# Tuning a minibinder against a bacterial anti-sigma factor antagonist

The target is a bacterial anti-sigma factor antagonist, or possibly one domain of it.

Target sequence: MIRIEHRTLGDVHILDIEGRITIGEGTLHFREAVHRVIQQGGRNVLLNLAGVTHMDSSGIGELVSAYTAVGNRGGRLKLLHVPPRVREVLTITKLATVFEAFDDEAAAVESFR

The binder is a 63-residue minibinder that meets it with two helices.

Starting sequence: QLFDFALNRAFDPEGLERFLSARSRALDEAERNGGPVPPEIQRQYESFLRAIDRAFAEAERRQ

This is the structural model for those sequences.
Amino acid sequence: MIRIEHRTLGDVHILDIEGRITIGEGTLHFREAVHRVIQQGGRNVLLNLAGVTHMDSSGIGELVSAYTAVGNRGGRLKLLHVPPRVREVLTITKLATVFEAFDDEAAAVESFR
Amino acid sequence: QLFDFALNRAFDPEGLERFLSARSRALDEAERNGGPVPPEIQRQYESFLRAIDRAFAEAERRQ
């Protein structure tokens, strides 16, 4: 099960994600939430992953797809509180060079300026 | 000249971005026309996911 809450701080759109970003319902709801931000004209997207309990390869694929979807519209997507196992997978695949990741929300929000 | 991600763990960031952008455009086009995603694009995405599966397996072994 996945739960996503959308909030804004200034012009930064924050998605607070809890639960599983896994093939099926998890990746579908995640993709829909990101697309909703894009449809609202959001260009600064911060994914708060603190509540993410599990992610599979489809979840990683959707994360990268969200990055490119936002980028294709002139925006930027950044990560907050990446779980240790997810960070390790991103490092092994060298996807860590793609994402800017933070462990402090205020610092992450400030980075969009 | 698409690239088989299943055989290469060291991915070129520019190549990845080009592929994912092309895939994003192909998905938009397929949705508009009601057709399938081009098979080559789908195959390469599946290969990319398999490379990530191997990374998950490697991460597990490090525990």

The site is mostly helical, spanning target residues M55 to R73 and R85 to V98. It combines nonpolar side chains such as I60, V64, V89 and I92 with polar ones such as S57, N72 and R85. All structures and outcomes here are model predictions, untested in the lab.

Each mutant is built from and compared with the template, meaning the best design so far. Mutations always refer to the binder.

## 1. F48Y

The binder carrying F48Y is predicted to underperform the template. Either ring at this helix 2 position only grazes target G61, V64 and L95. The added hydroxyl probably suits these nonpolar surroundings poorly, and a new contact from binder F11 to target T93 does not compensate.

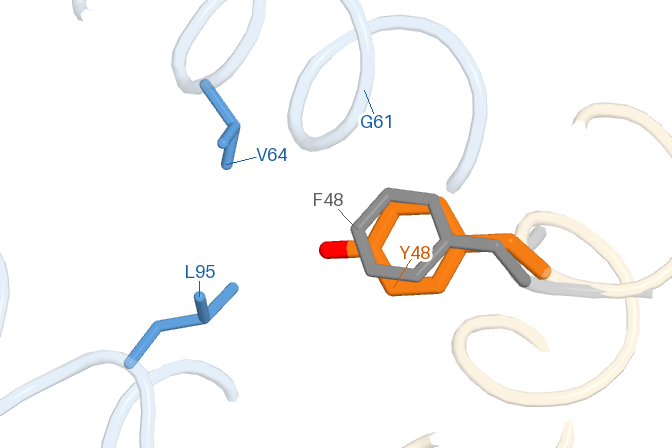
F48Y near target G61, V64 and L95, with the old side chain gray, the new one orange and target residues blue. These views use one predicted model apiece and draw its polar contacts as dashes; the text counts only contacts that most of the models share.

## 2. E60D

The E60D variant is modelled as the stronger binder. Both acids form a salt bridge from helix 2 to target R85. Aspartate is shorter and may hold that bridge with less flexibility to lose. E60D joins the template.

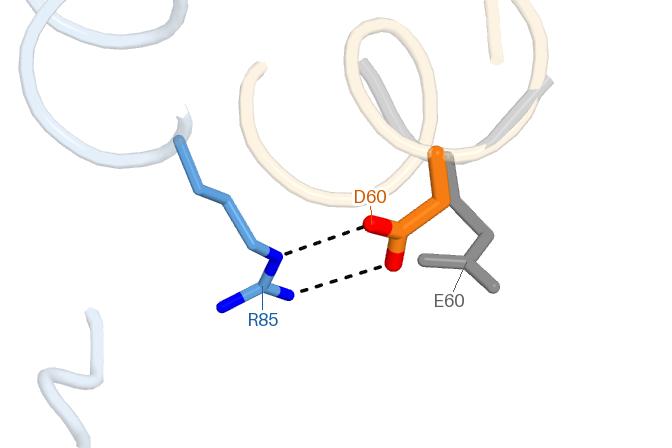
E60D beside target R85.

## 3. S21R

S21R classifies as affinity-neutral in the prediction. On helix 1, serine hydrogen-bonds to target N72, including through the backbone. Arginine trades the backbone bond for contact and a hydrogen bond with target G71, apparently an even exchange. S21 stays.

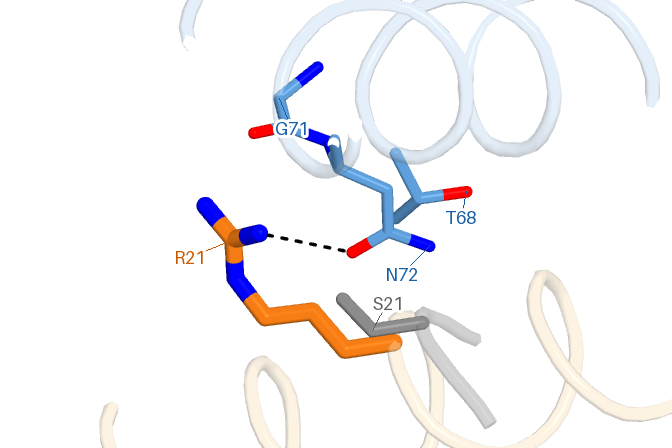
S21R with target T68, G71 and N72.

## 4. E17H

So here's the deal with E17H: expected binding is about the same. This helix 1 residue goes from brushing target Y67 to brushing N72, which suggests a peripheral position. E17 stays.

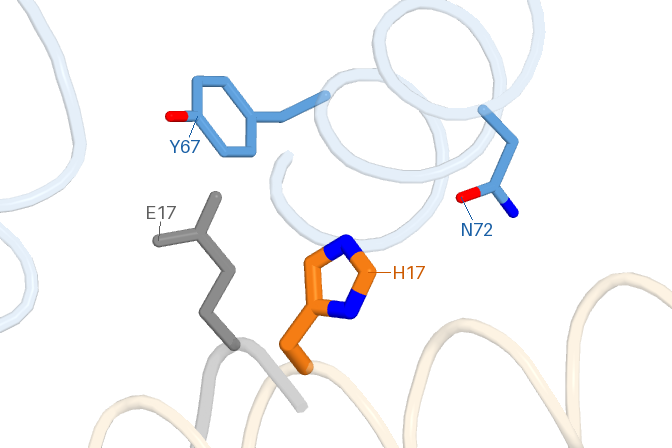
E17H with target Y67 and N72.

## 5. L16Y

Following L16Y, predicted binding drops. Leucine on helix 1 lightly touches target L95, whereas tyrosine rests against V98. The contacts don't explain the loss, though a larger, more polar ring may fit badly here.

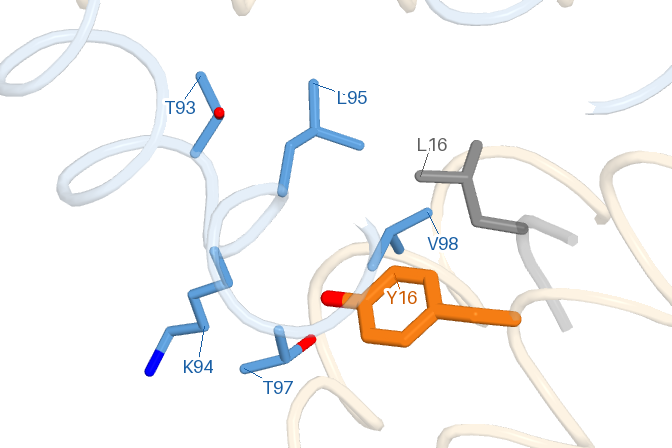
L16Y among target T93, K94, L95, T97 and V98.

## 6. S21Y/R23H/S24L/F56K

With S21Y/R23H/S24L/F56K, the binder falls far short of the template in the model and has no reliable placement. In the template, binder S21 and R23 hydrogen-bond to target N72 and S65, while F56 lies against M55, D56, I60, R85 and V89. Putting lysine into that partly greasy patch is a plausible culprit, but it is not tested alone.

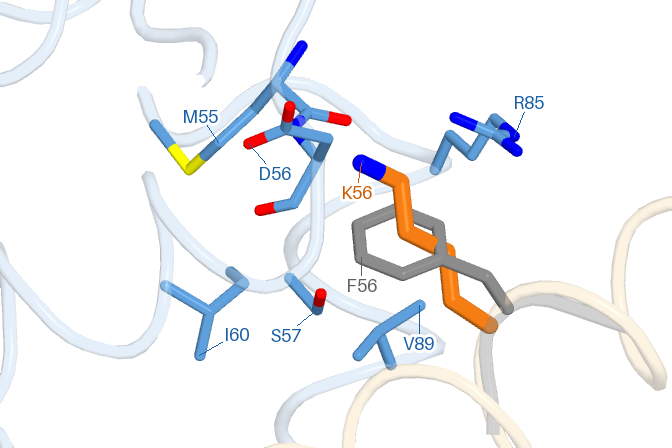
F56K laid onto the template's pose, with target M55, D56, S57, I60, R85 and V89.

## 7. E17R

The E17R variant is predicted to be neither stronger nor weaker. Arginine skims target Y67, as glutamate does, and also T68, while binder R23 loses its hydrogen bond to target S65. Charge at position 17 seems to matter little, and the template stands.

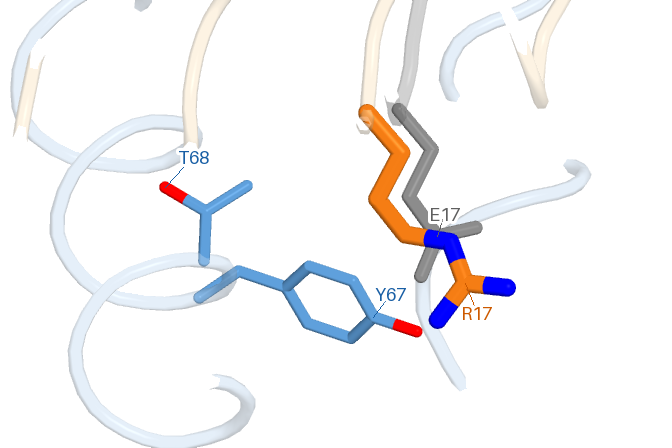
E17R beside target Y67 and T68.

## 8. L49M

L49M comes out as affinity-reducing in the model. Leucine on helix 2 sits loosely by target S57, S58 and G61, and methionine settles against S57. Binder L16, E17 and F56 also gain contacts, so the contacts don't account for the decline. Methionine's flexibility may be a cost.

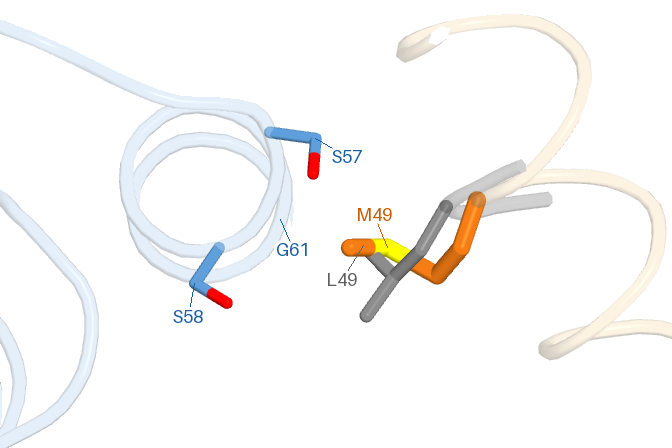
L49M with target S57, S58 and G61.

## 9. L7S/S24G/Q44A/A59V

Here's the story with L7S/S24G/Q44A/A59V: it is expected to bind better. On helix 2, valine extends alanine's contact with target E88 to R85 and V89. On helix 1, G24 makes a backbone hydrogen bond to target N72, which serine only grazed. Positions 7 and 44 have no lasting target contact before or after.

Binder L16 and L20 gain target V98 and binder D28 bonds to N72, while binder R62 lets go of E88 and I92. Better filling by valine could explain the gain, but no mutation is isolated. All four enter the template.

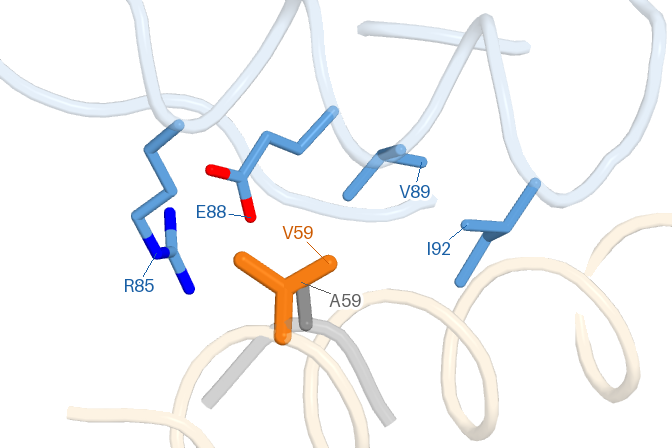
A59V with target R85, E88, V89 and I92.

## 10. R23D/Y45E/F48W/E58R

After R23D/Y45E/F48W/E58R, computed binding falls sharply, and the binder cannot be placed with confidence. The original residues all engage the target: R23 at S65, Y45 at G61, F48 at V64 and L95, and E58 at I92. New acids near target E62 or crowding by tryptophan could be responsible, but the effects can't be separated.

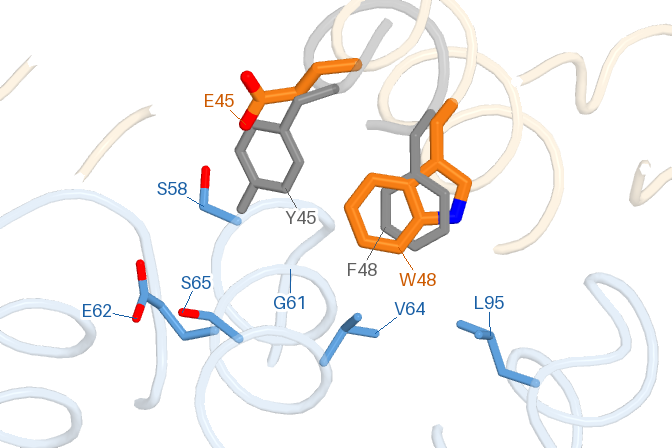
F48W and Y45E with target S58, G61, E62, V64, S65 and L95.

## 11. D28E

The binder carrying D28E matches the template in predicted binding. The longer acid on helix 1 keeps the hydrogen bond to target N72 and leans against that residue, but gives up the salt bridge to R73. Binder F11 also loses target L95. The changes seem to cancel, so D28 stays.

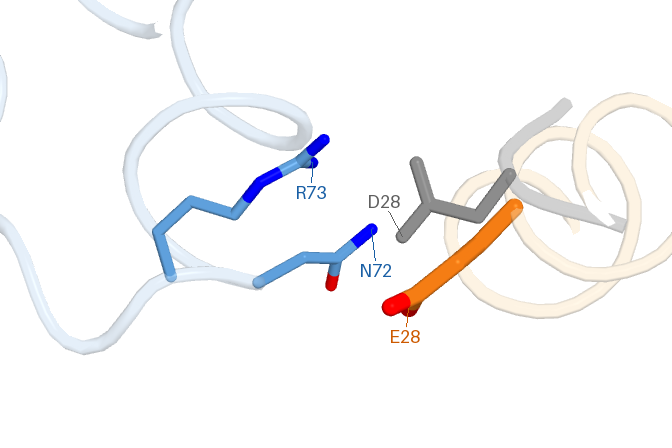
D28E beside target N72 and R73.

## 12. R23W

The R23W variant is the stronger binder by prediction. Tryptophan keeps arginine's hydrogen bond from helix 1 to target S65, and its rigid ring may seat the helix better. Binder L16 gains target K94, L27 gains S65, and Y45 bonds to the backbone of G61. The contacts from binder F11 to L95 and from D28 to N72 are lost. R23W is carried forward.

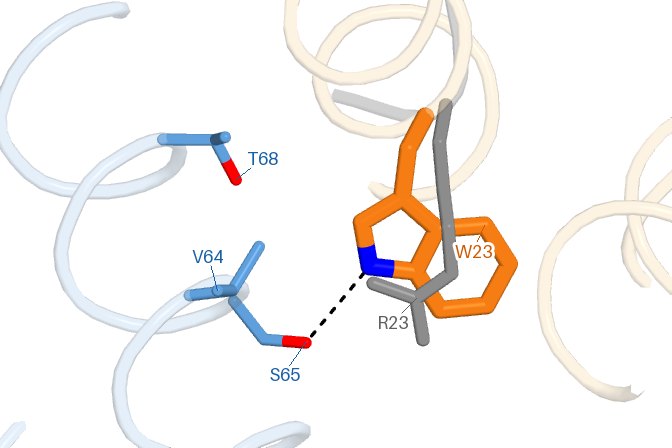
R23W with target V64, S65 and T68.

## 13. L16V/Y45F/F48Y/L49F

L16V/Y45F/F48Y/L49F classifies as strongly affinity-reducing in the model. Position 16 swaps target K94 and L95 for V98. F45 lacks the hydroxyl that likely bonded to target G61 and loses steady contact altogether. Y48 loses target V64, and position 49 shifts from S57 to G61. F48Y is already unfavorable alone in mutant 1, but its share here is unknown.

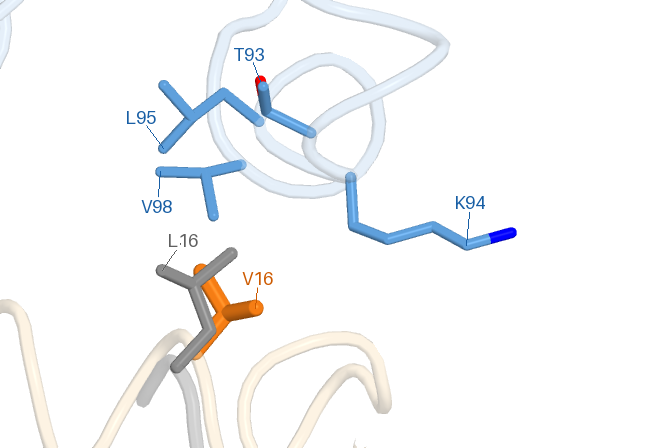
L16V with target T93, K94, L95 and V98.

## 14. F11T/F48T/F56Y/V59H

The short version for F11T/F48T/F56Y/V59H is that it is expected to bind far worse, with no dependable docked structure. In the template, the binder's loop residue F11 covers target T93 and K94, and F48, F56 and V59 cover nonpolar surface including V64, I60 and V89. Every replacement is more polar, which probably undermines that packing collectively.

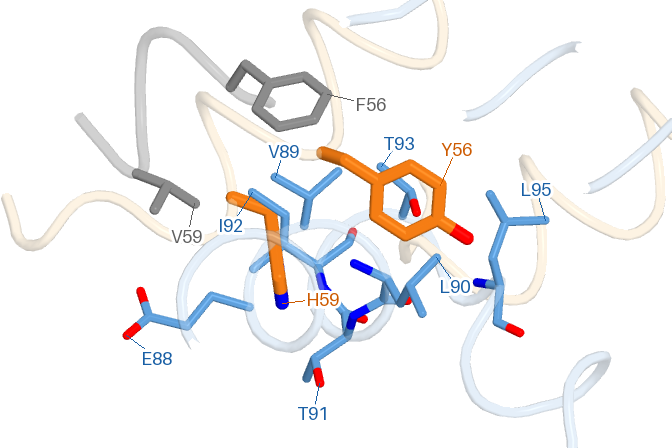
F56Y and V59H laid onto the template's pose, with target E88 through T93 and L95.

## 15. L49S

Following L49S, predicted binding is greatly reduced. Leucine now sits against target S57, which serine hardly reaches. Binder V59 gains target R85, but L27 loses S65, D28 loses R73 and E58 loses I92. With losses on both helices, and methionine also worse here, leucine's particular shape may help set the whole pose.

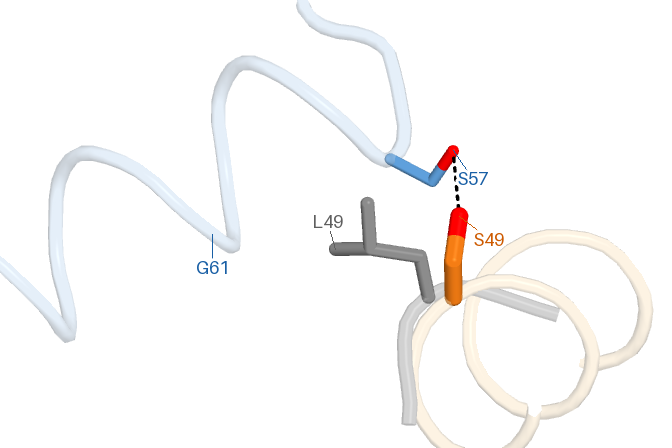
L49S with target S57 and G61.

## 16. E31A

With E31A, the binder is modelled as level with the template. Alanine drops the hydrogen bond from helix 1 to target H35 and makes no stable contact in its place. That bond appears dispensable, though the template keeps E31.

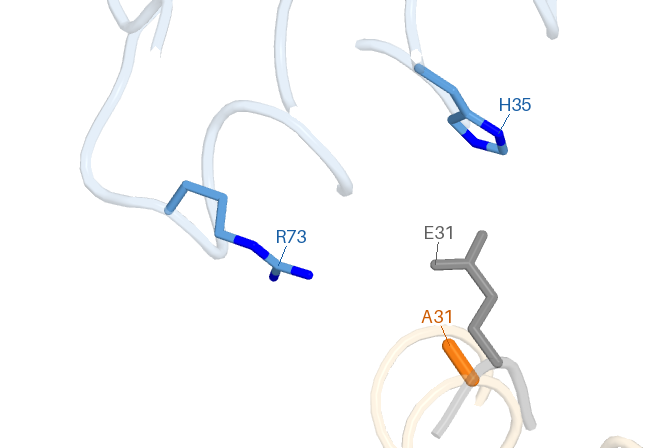
E31A with target H35 and R73.

## 17. L20Y/D28A/F56Y/V59E

The L20Y/D28A/F56Y/V59E variant is predicted to be much the weaker binder. Y20 adds target L95 to leucine's V64 and V98, while A28 loses the R73 salt bridge. Y56 bonds to the backbone of target M55 but leaves I60. E59 loses target V89 and puts a negative charge beside E88. Repulsion and poorer nonpolar packing are likely contributors, though neither is isolated.

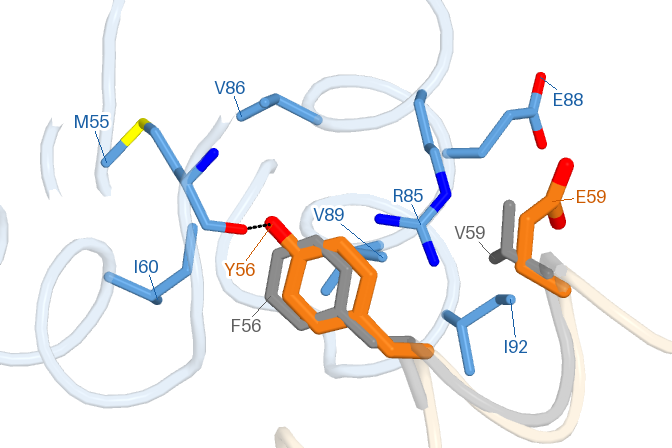
F56Y and V59E with target M55, I60, R85, V86, E88, V89 and I92.

## What this target wants

The best design is mutant 12, which carries L7S/R23W/S24G/Q44A/A59V/E60D. It is predicted to bind far better than the start, with a confidently modelled interface.

Final sequence: QLFDFASNRAFDPEGLERFLSAWGRALDEAERNGGPVPPEIQRAYESFLRAIDRAFAEVDRRQ

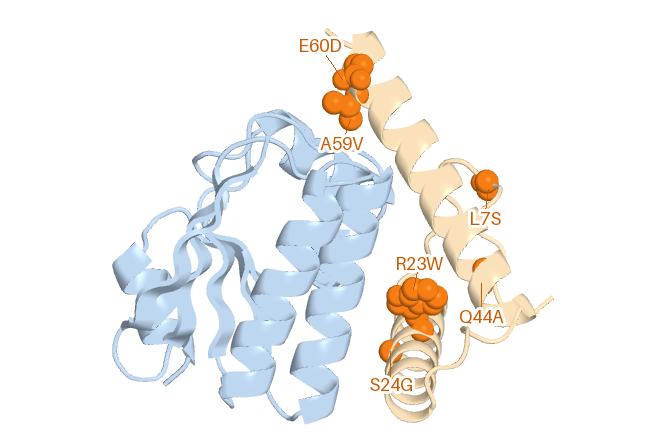
The final complex, with the target pale blue, the binder pale orange and side chains that differ from the start as orange spheres.

The predictions favor a largely nonpolar face on binder helix 2: F48 against target V64 and L95, L49 at S57, I52 and F56 over I60, and V59 by V89. Binder F11, L16 and L20 extend the packing across target T93 to V98. Single mutations support keeping L16, F48 and L49, while the case for F56 and V59 rests on combined changes.

Around that face, the models favor a short acid at binder position 60 for target R85 and tryptophan at 23 for S65. The best design also retains hydrogen bonds from binder Y45, D53 and G24 to target G61, S57 and N72. Positions 17, 21, 28 and 31 tolerate the single substitutions tried.

The predictions argue against tyrosine at 16 or 48 and methionine or serine at 49. More tentatively, they disfavor polar or charged replacements at 56 and 59, especially an acid next to target E88.